The binder covered a mixed surface on a HIT domain-containing protein from Bacteroidota: a lysine-rich helical stretch, loops with exposed nonpolar side chains, and a cluster of histidines.

Target sequence: MERNWKYALLLFVFCSYTFGQSEAYQEKKAEKIAKGSVFTKIINRELPATIVYEDDEIISFVPLRPQAPVHLLIVPKKEIHTINDIAAADASLIGKMHLVAAQLAREKGIAETGYRLAFNTNEDSGQSVFHIHMHLLGGITLGPMVDQTYRNNVEKENKH

Starting minibinder: GELEVLEVWELPGNAFLVISRSKDGKLYLLVYWIPVPIETVRKIAEEEASPENSIEVEEEELYN

Here is the predicted structure of the unmutated complex.
Amino acid sequence: MERNWKYALLLFVFCSYTFGQSEAYQEKKAEKIAKGSVFTKIINRELPATIVYEDDEIISFVPLRPQAPVHLLIVPKKEIHTINDIAAADASLIGKMHLVAAQLAREKGIAETGYRLAFNTNEDSGQSVFHIHMHLLGGITLGPMVDQTYRNNVEKENKH
Amino acid sequence: GELEVLEVWELPGNAFLVISRSKDGKLYLLVYWIPVPIETVRKIAEEEASPENSIEVEEEELYN
Repeated sequence: MERNWKYALLLFVFCSYTFGQSEAYQEKKAEKIAKGSVFTKIINRELPATIVYEDDEIISFVPLRPQAPVHLLIVPKKEIHTINDIAAADASLIGKMHLVAAQLAREKGIAETGYRLAFNTNEDSGQSVFHIHMHLLGGITLGPMVDQTYRNNVEKENKH
Repeated sequence: GELEVLEVWELPGNAFLVISRSKDGKLYLLVYWIPVPIETVRKIAEEEASPENSIEVEEEELYN
């Protein structure tokens, strides 16, 4: 009886690490890629957005539920699914996205107070739209780079 | 209609974005371009919103 619960516990932990969320996430990612990007619909004017910048290669707009007083998405019109899918030929486009970000930060009055630029890539980052987009966040103190759970656990283990 | 209207957002250019949900919990977006008050858009959407005239989305996509 005790051996049975020990093996059940090991199997549960092993299954959690090897297969749960990653398989569900991969299936959903593939489905979303096949459907096409909601950002493509904004680019094509099939969905409305508060557009703050647009040229032949890049569009920027306010997300529907902003996470900061200044929150902009900077999106290449070329549909690249993740940062892992960027080719060498895309380097100038990615660079231009950062120049657009800096310009928008100046226009929004946060160039000197500070802002964060971020791409989310795959499951641990929470990527849910598989058309790359750079977040521009500012107008408030943004807090830590990440959840402090890892850092807090390391500090507990190092205290004597 | 077939979908429960959750939110209606007014956007530039007489545009409205309707967020709705099916009974199985899927989220949908429906767009109107019409020069009417937001309350009128909500009433219309409550009658008309369906999976066939709406775009299926995930909740996380509303933040990105």

The binder's strands lay against target Pro48 and Leu64, while its acidic C-terminal segment reached target Lys28, Lys32, Arg65 and His133. All structures and binding changes here were computed predictions, not measurements.

## Design 1: E60R

Glu60, in the binder's second helix, only grazed target Ser128. E60R left an equally good predicted binder and was not kept. The arginine hydrogen-bonded to the backbone of target Ser125 and Gly126, so extra contacts did not guarantee a gain.

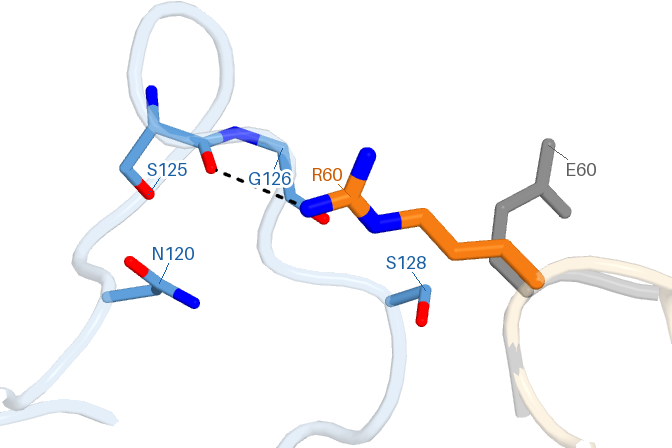
E60R near target Ser125, Gly126 and Ser128, with the old side chain gray, the new orange and target residues blue. The close-ups each come from a single predicted structure, whose polar contacts are dashed; the text goes by what most predictions agree on, which may be fewer bonds.

## Design 2: E58K

Binder loop residue Glu58 formed a salt bridge with target Lys28 and rested against Lys32. Incorporating E58K sharply reduced predicted affinity. No reliable pose emerged, but repulsion between lysines was a likely cause.

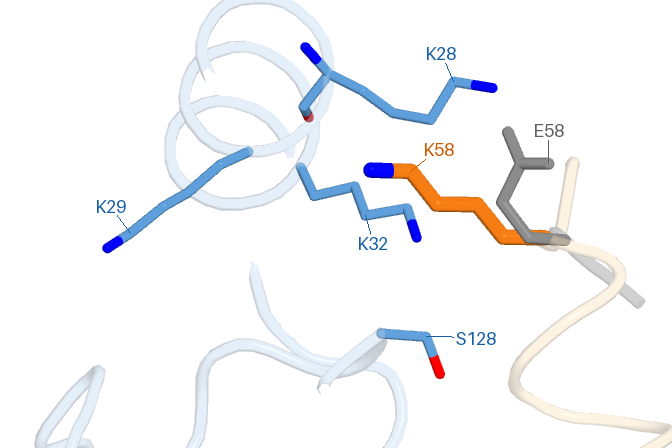
E58K laid onto the earlier pose, beside target Lys28 and Lys32.

## Design 3: E61V+Y63D

In the binder's second helix, Glu61 touched target Val129, and Tyr63 touched target Arg65 and Gln67. Together, E61V+Y63D lowered predicted affinity. The binder's placement was uncertain, and neither change could be blamed alone.

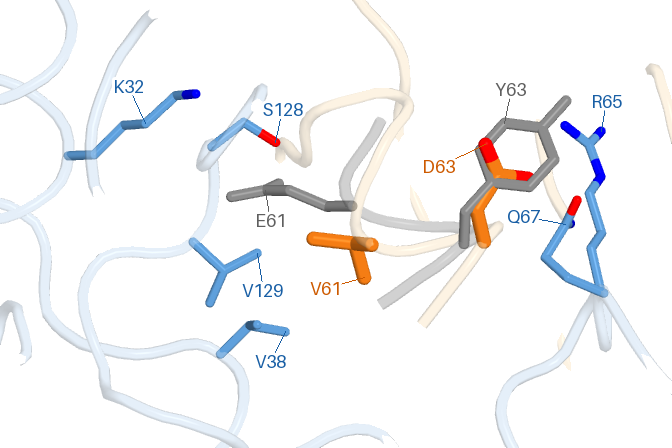
E61V+Y63D with target Arg65, Gln67 and Val129.

## Design 4: E61H+Y63W

E61H+Y63W put new rings at the same positions, next to target Val129, Arg65 and Gln67. This binder was predicted to stick worse than the start. Its pose was too doubtful to explain why.

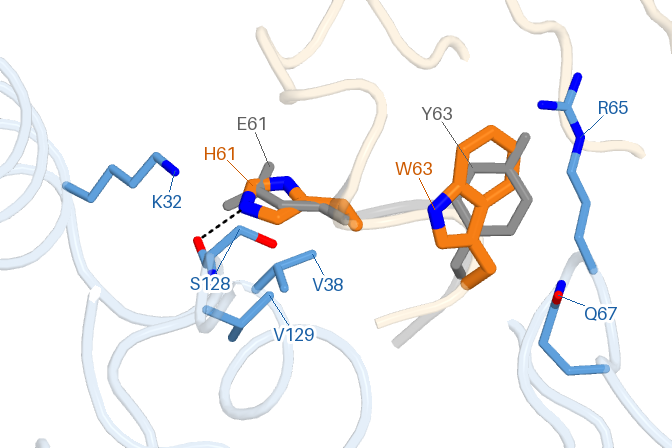
E61H+Y63W with target Arg65, Gln67 and Val129.

## Design 5: V57F

Binder loop residue Val57 brushed target Val38. The modeled complex suggested that V57F did not appreciably change binding. The phenylalanine found no lasting contact and was not kept.

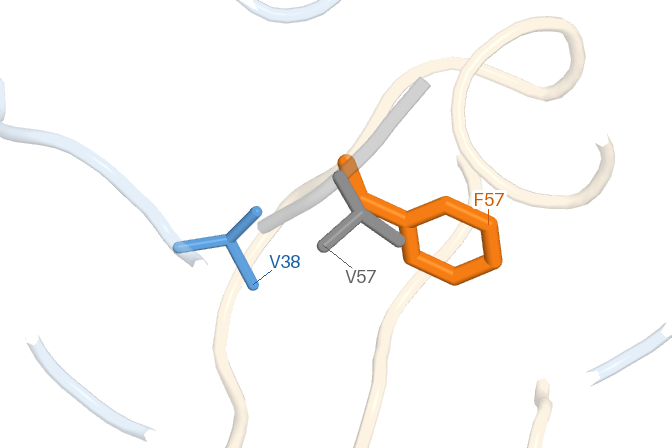
V57F near target Val38.

## Design 6: L62A

Leu62, in the binder's second helix, leaned on target Arg65 and shared a backbone hydrogen bond with it. With L62A, the modeled binder held the target less firmly. The pose was unresolved; the shorter side chain may have given up useful packing.

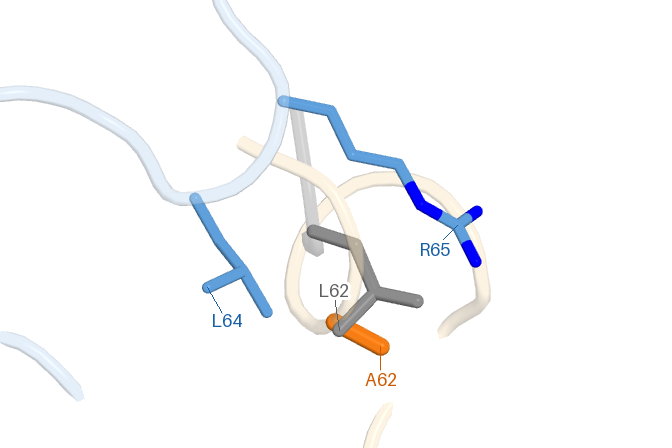
L62A laid onto the earlier pose, beside target Leu64 and Arg65.

## Design 7: I19L

Ile19, on the binder's second strand, packed against target Leu64. I19L made a far stronger predicted binder, which became the best design so far. The leucine only skimmed target Arg65, but binder Trp9 gained a hydrogen bond to the target's Leu64 backbone, and binder Leu17 reached target Pro48. Moving the side chain's branch point probably let its neighbors settle better.

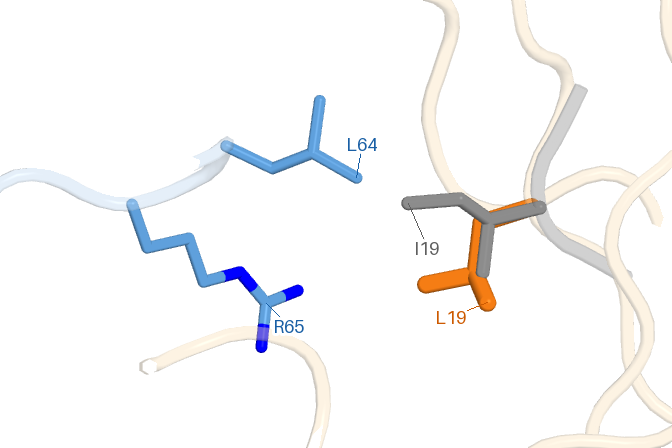
I19L beside target Leu64 and Arg65.

## Design 8: N64G

The binder's terminal Asn64 hydrogen-bonded to target Ser128 and His133 and touched Val129. Incorporating N64G boosted predicted affinity, and it was kept alongside I19L. The glycine backbone bonded to target His133 and His135, perhaps fitting closer without a side chain. Binder Leu29 and Leu62 also engaged target Leu64, and binder Glu59 paired with target Arg65.

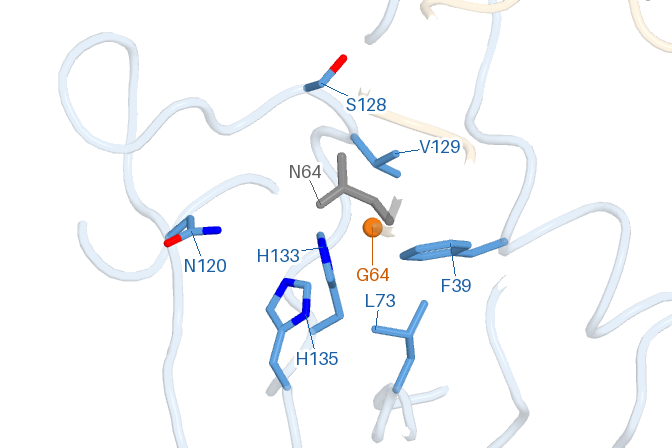
N64G among target Ser128, His133 and His135.

## Design 9: L11F+V31P

Binder Leu11, on the first strand, touched target Pro48; binder Val31, on the third, touched target Leu47 and Pro48. L11F+V31P raised predicted affinity, and both were carried forward. The phenylalanine covered target Pro48 and Ala49, and the proline retained target Leu47. Binder Trp33 gained target Glu46, while binder Pro12 left target Thr50. A better fit around this loop seemed plausible, though neither change was tested alone.

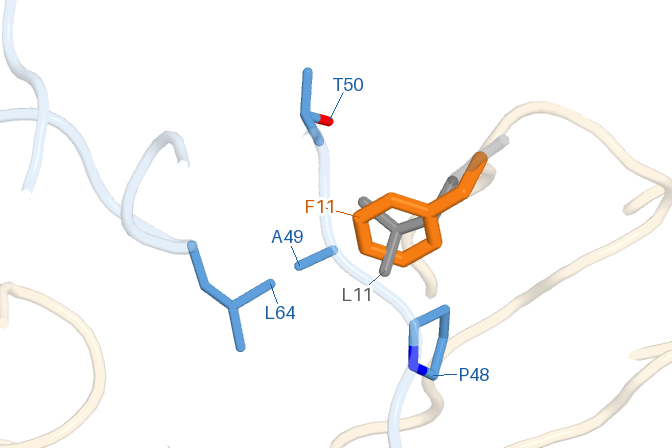
L11F beside target Pro48, Ala49 and Thr50.

## Design 10: L29R+E61L

Leu29, on the binder's third strand, contacted target Leu64. Binder Glu61 now paired with target Lys32 and touched Ser128 and Val129. The binder bearing L29R+E61L was predicted to stick far worse than the best design so far. The arginine scarcely reached target Val38 and Leu47, the new leucine met target Arg65, and binder Glu59, Leu62 and Gly64 lost polar contacts. Charge on a nonpolar patch, the missing salt bridge, or both could have been responsible.

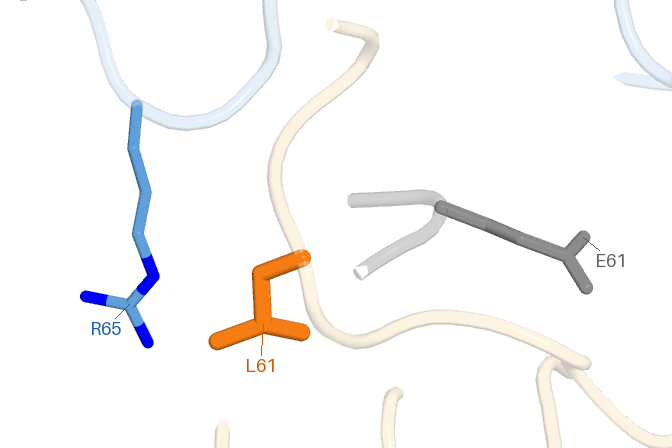
E61L near target Arg65, with the old binder laid onto the new pose.

## Design 11: L17E+L29Y

Binder Leu17, on the second strand, spanned target Pro48 and Leu64, sharing the latter with binder Leu29. The modeled complex suggested that L17E+L29Y greatly loosened binding. The tyrosine lay against target Leu47 and Leu64, but the glutamate made only glancing contacts, and binder Ala15 lost target Pro48. A carboxylate probably suited this greasy patch poorly, although the tyrosine may have contributed.

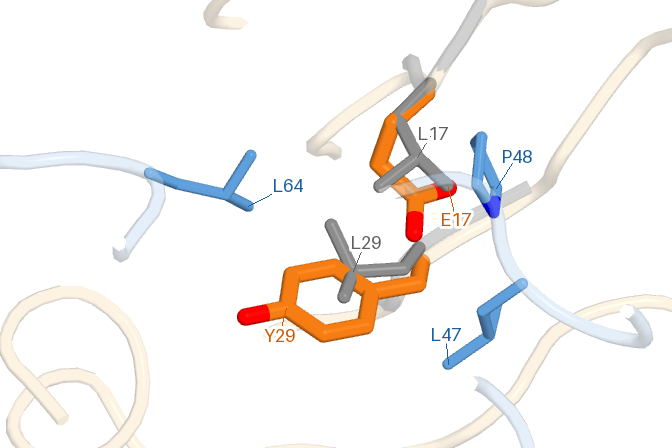
L17E+L29Y facing target Leu47, Pro48 and Leu64.

## Design 12: L17W+W33Y

Binder Trp33, on the third strand, covered target Glu46, Leu47 and Pro48, while binder Leu17 met target Pro48 and Leu64. With L17W+W33Y, the modeled binder held the target far less firmly. The new tryptophan added target Leu47, and both replacements hydrogen-bonded to that loop's backbone. However, binder Ile55 lost target Lys41, and binder Glu58 its salt bridge to target Lys28, suggesting a shifted fit.

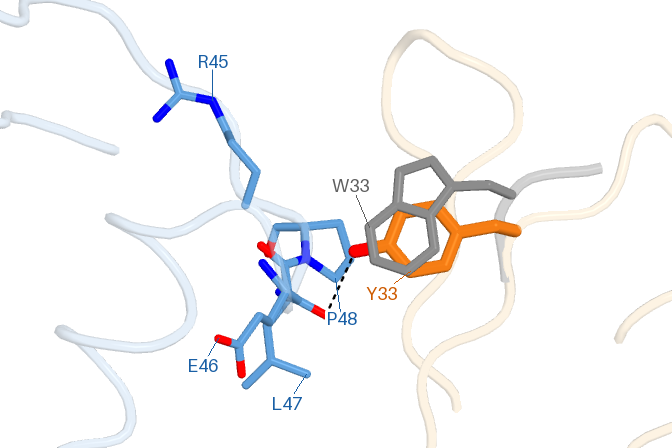
W33Y beside target Glu46, Leu47 and Pro48.

## Design 13: F16Y+Y63R

Binder Phe16, on the second strand, grazed target Pro48, and binder Tyr63 lay against target Arg65 and Gln67. F16Y+Y63R left predicted binding about as good and was not kept. The new tyrosine stayed peripheral, the arginine retained target Gln67, and binder Leu62 gained packing against target Leu64. A ring at binder position 63 appeared dispensable.

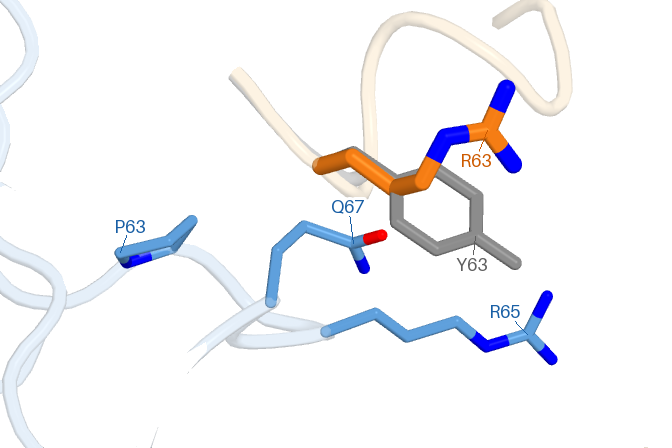
Y63R near target Pro63, Arg65 and Gln67.

## Design 14: L17Y

L17Y alone replaced the binder leucine spanning target Pro48 and Leu64. Incorporating it greatly reduced predicted affinity. The tyrosine kept both contacts, added target Leu47 and hydrogen-bonded to the target's Pro48 backbone. These contacts did not explain the loss; possibly the site disfavored both bulk and polarity.

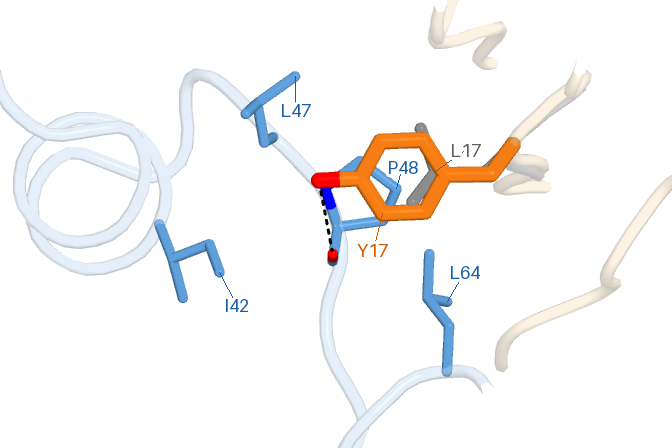
L17Y among target Ile42, Leu47, Pro48 and Leu64.

## Design 15: E58D

Binder Glu58 now formed salt bridges with target Lys28 and Lys32. E58D left predicted affinity essentially unchanged and was not adopted. The aspartate still paired with target Lys32. Set beside E58K, this suggested that charge mattered more than length.

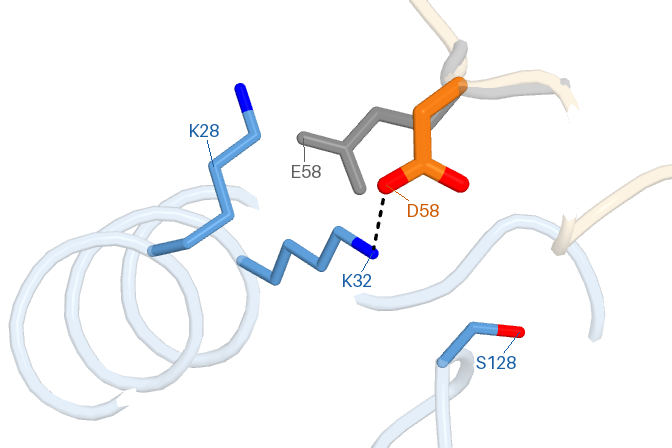
E58D beside target Lys28 and Lys32.

## Design 16: G13N

Binder loop residue Gly13 had no persistent target contact. The binder bearing G13N was expected to stick about as well as the best design so far, which stood. The asparagine also found no partner, and binder Gly64 lost its bond to target His135 without evident cost.

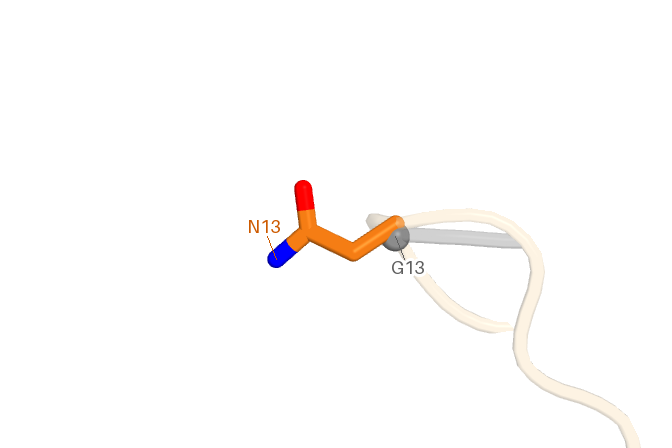
G13N, with no target residue close enough to draw.

## Design 17: E60Q

Binder Glu60 still just brushed target Ser128. The modeled complex suggested that E60Q left binding much the same, and it was not kept. The glutamine's backbone bonded to target Ser128 and binder Glu56 paired with target Lys35, while the bond to target His135 disappeared. These shifts may have balanced out.

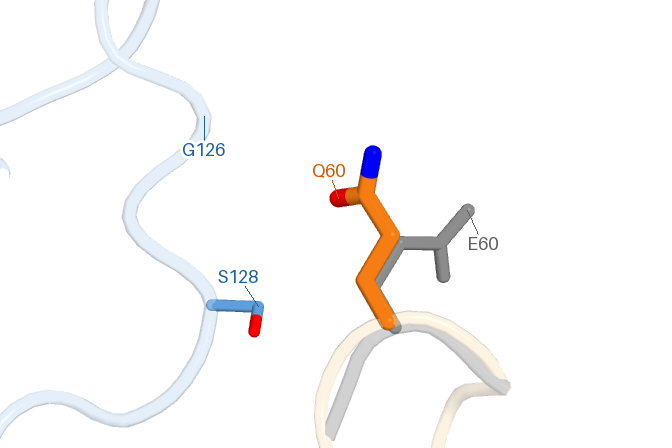
E60Q near target Gly126 and Ser128.

## Design 18: F16V+Y63D

Binder Phe16 skimmed target Pro48, and binder Tyr63 rested on target Arg65 and Gln67. With F16V+Y63D, the modeled binder held the target less firmly. The valine remained marginal, and the aspartate kept only target Gln67. Both designs containing Y63D fared worse, which cast suspicion on aspartate without isolating it.

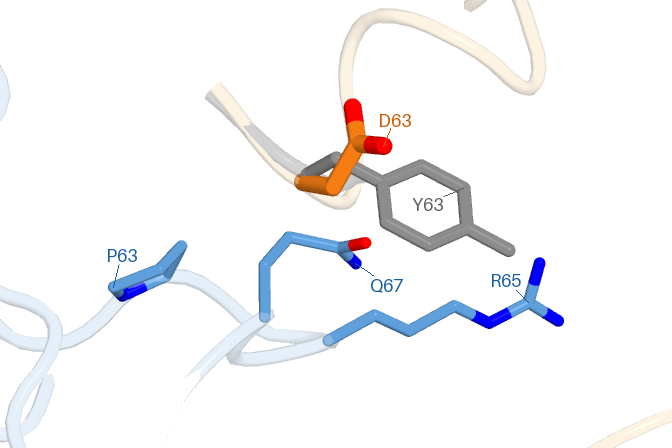
Y63D near target Pro63, Arg65 and Gln67.

## What the predictions favored

The best design overall was Design 9, carrying L11F+I19L+V31P+N64G, with far better predicted binding than the start.

Final sequence: GELEVLEVWEFPGNAFLVLSRSKDGKLYLLPYWIPVPIETVRKIAEEEASPENSIEVEEEELYG

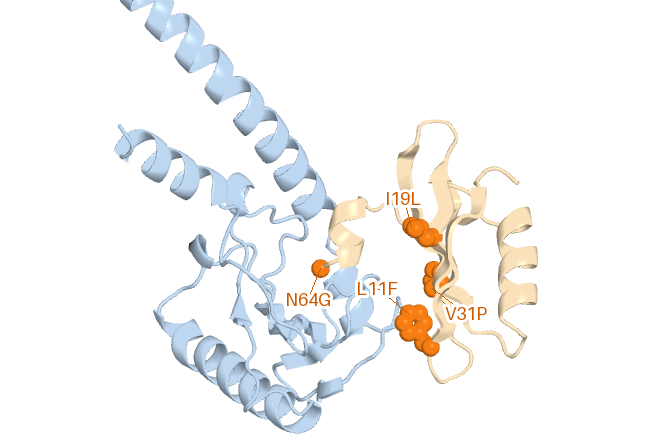
The final complex, with the target pale blue, the binder pale orange and side chains differing from the start as orange spheres.

The predictions favored a closely fitted nonpolar sheet over target Leu47, Pro48 and Leu64, built from binder Trp9, Phe11, Leu17, Leu29, Pro31 and Trp33. Leucine was preferred at binder position 19, apparently for an indirect effect, and at 17, where every design with a replacement fared far worse.

In the binder's tail, they favored an acid at 58 facing the target's lysines, leucine at 62 against target Arg65, and glycine at 64 beside the target's histidines. Binder Glu7, Glu59 and Glu61 supplied further salt bridges, while positions 13, 57 and 60 tolerated the changes tried. Positive charge at 58 and large rings at 17 were best avoided, as were, on the weaker evidence of paired changes, charges on the nonpolar face, loss of Glu61 and aspartate at 63.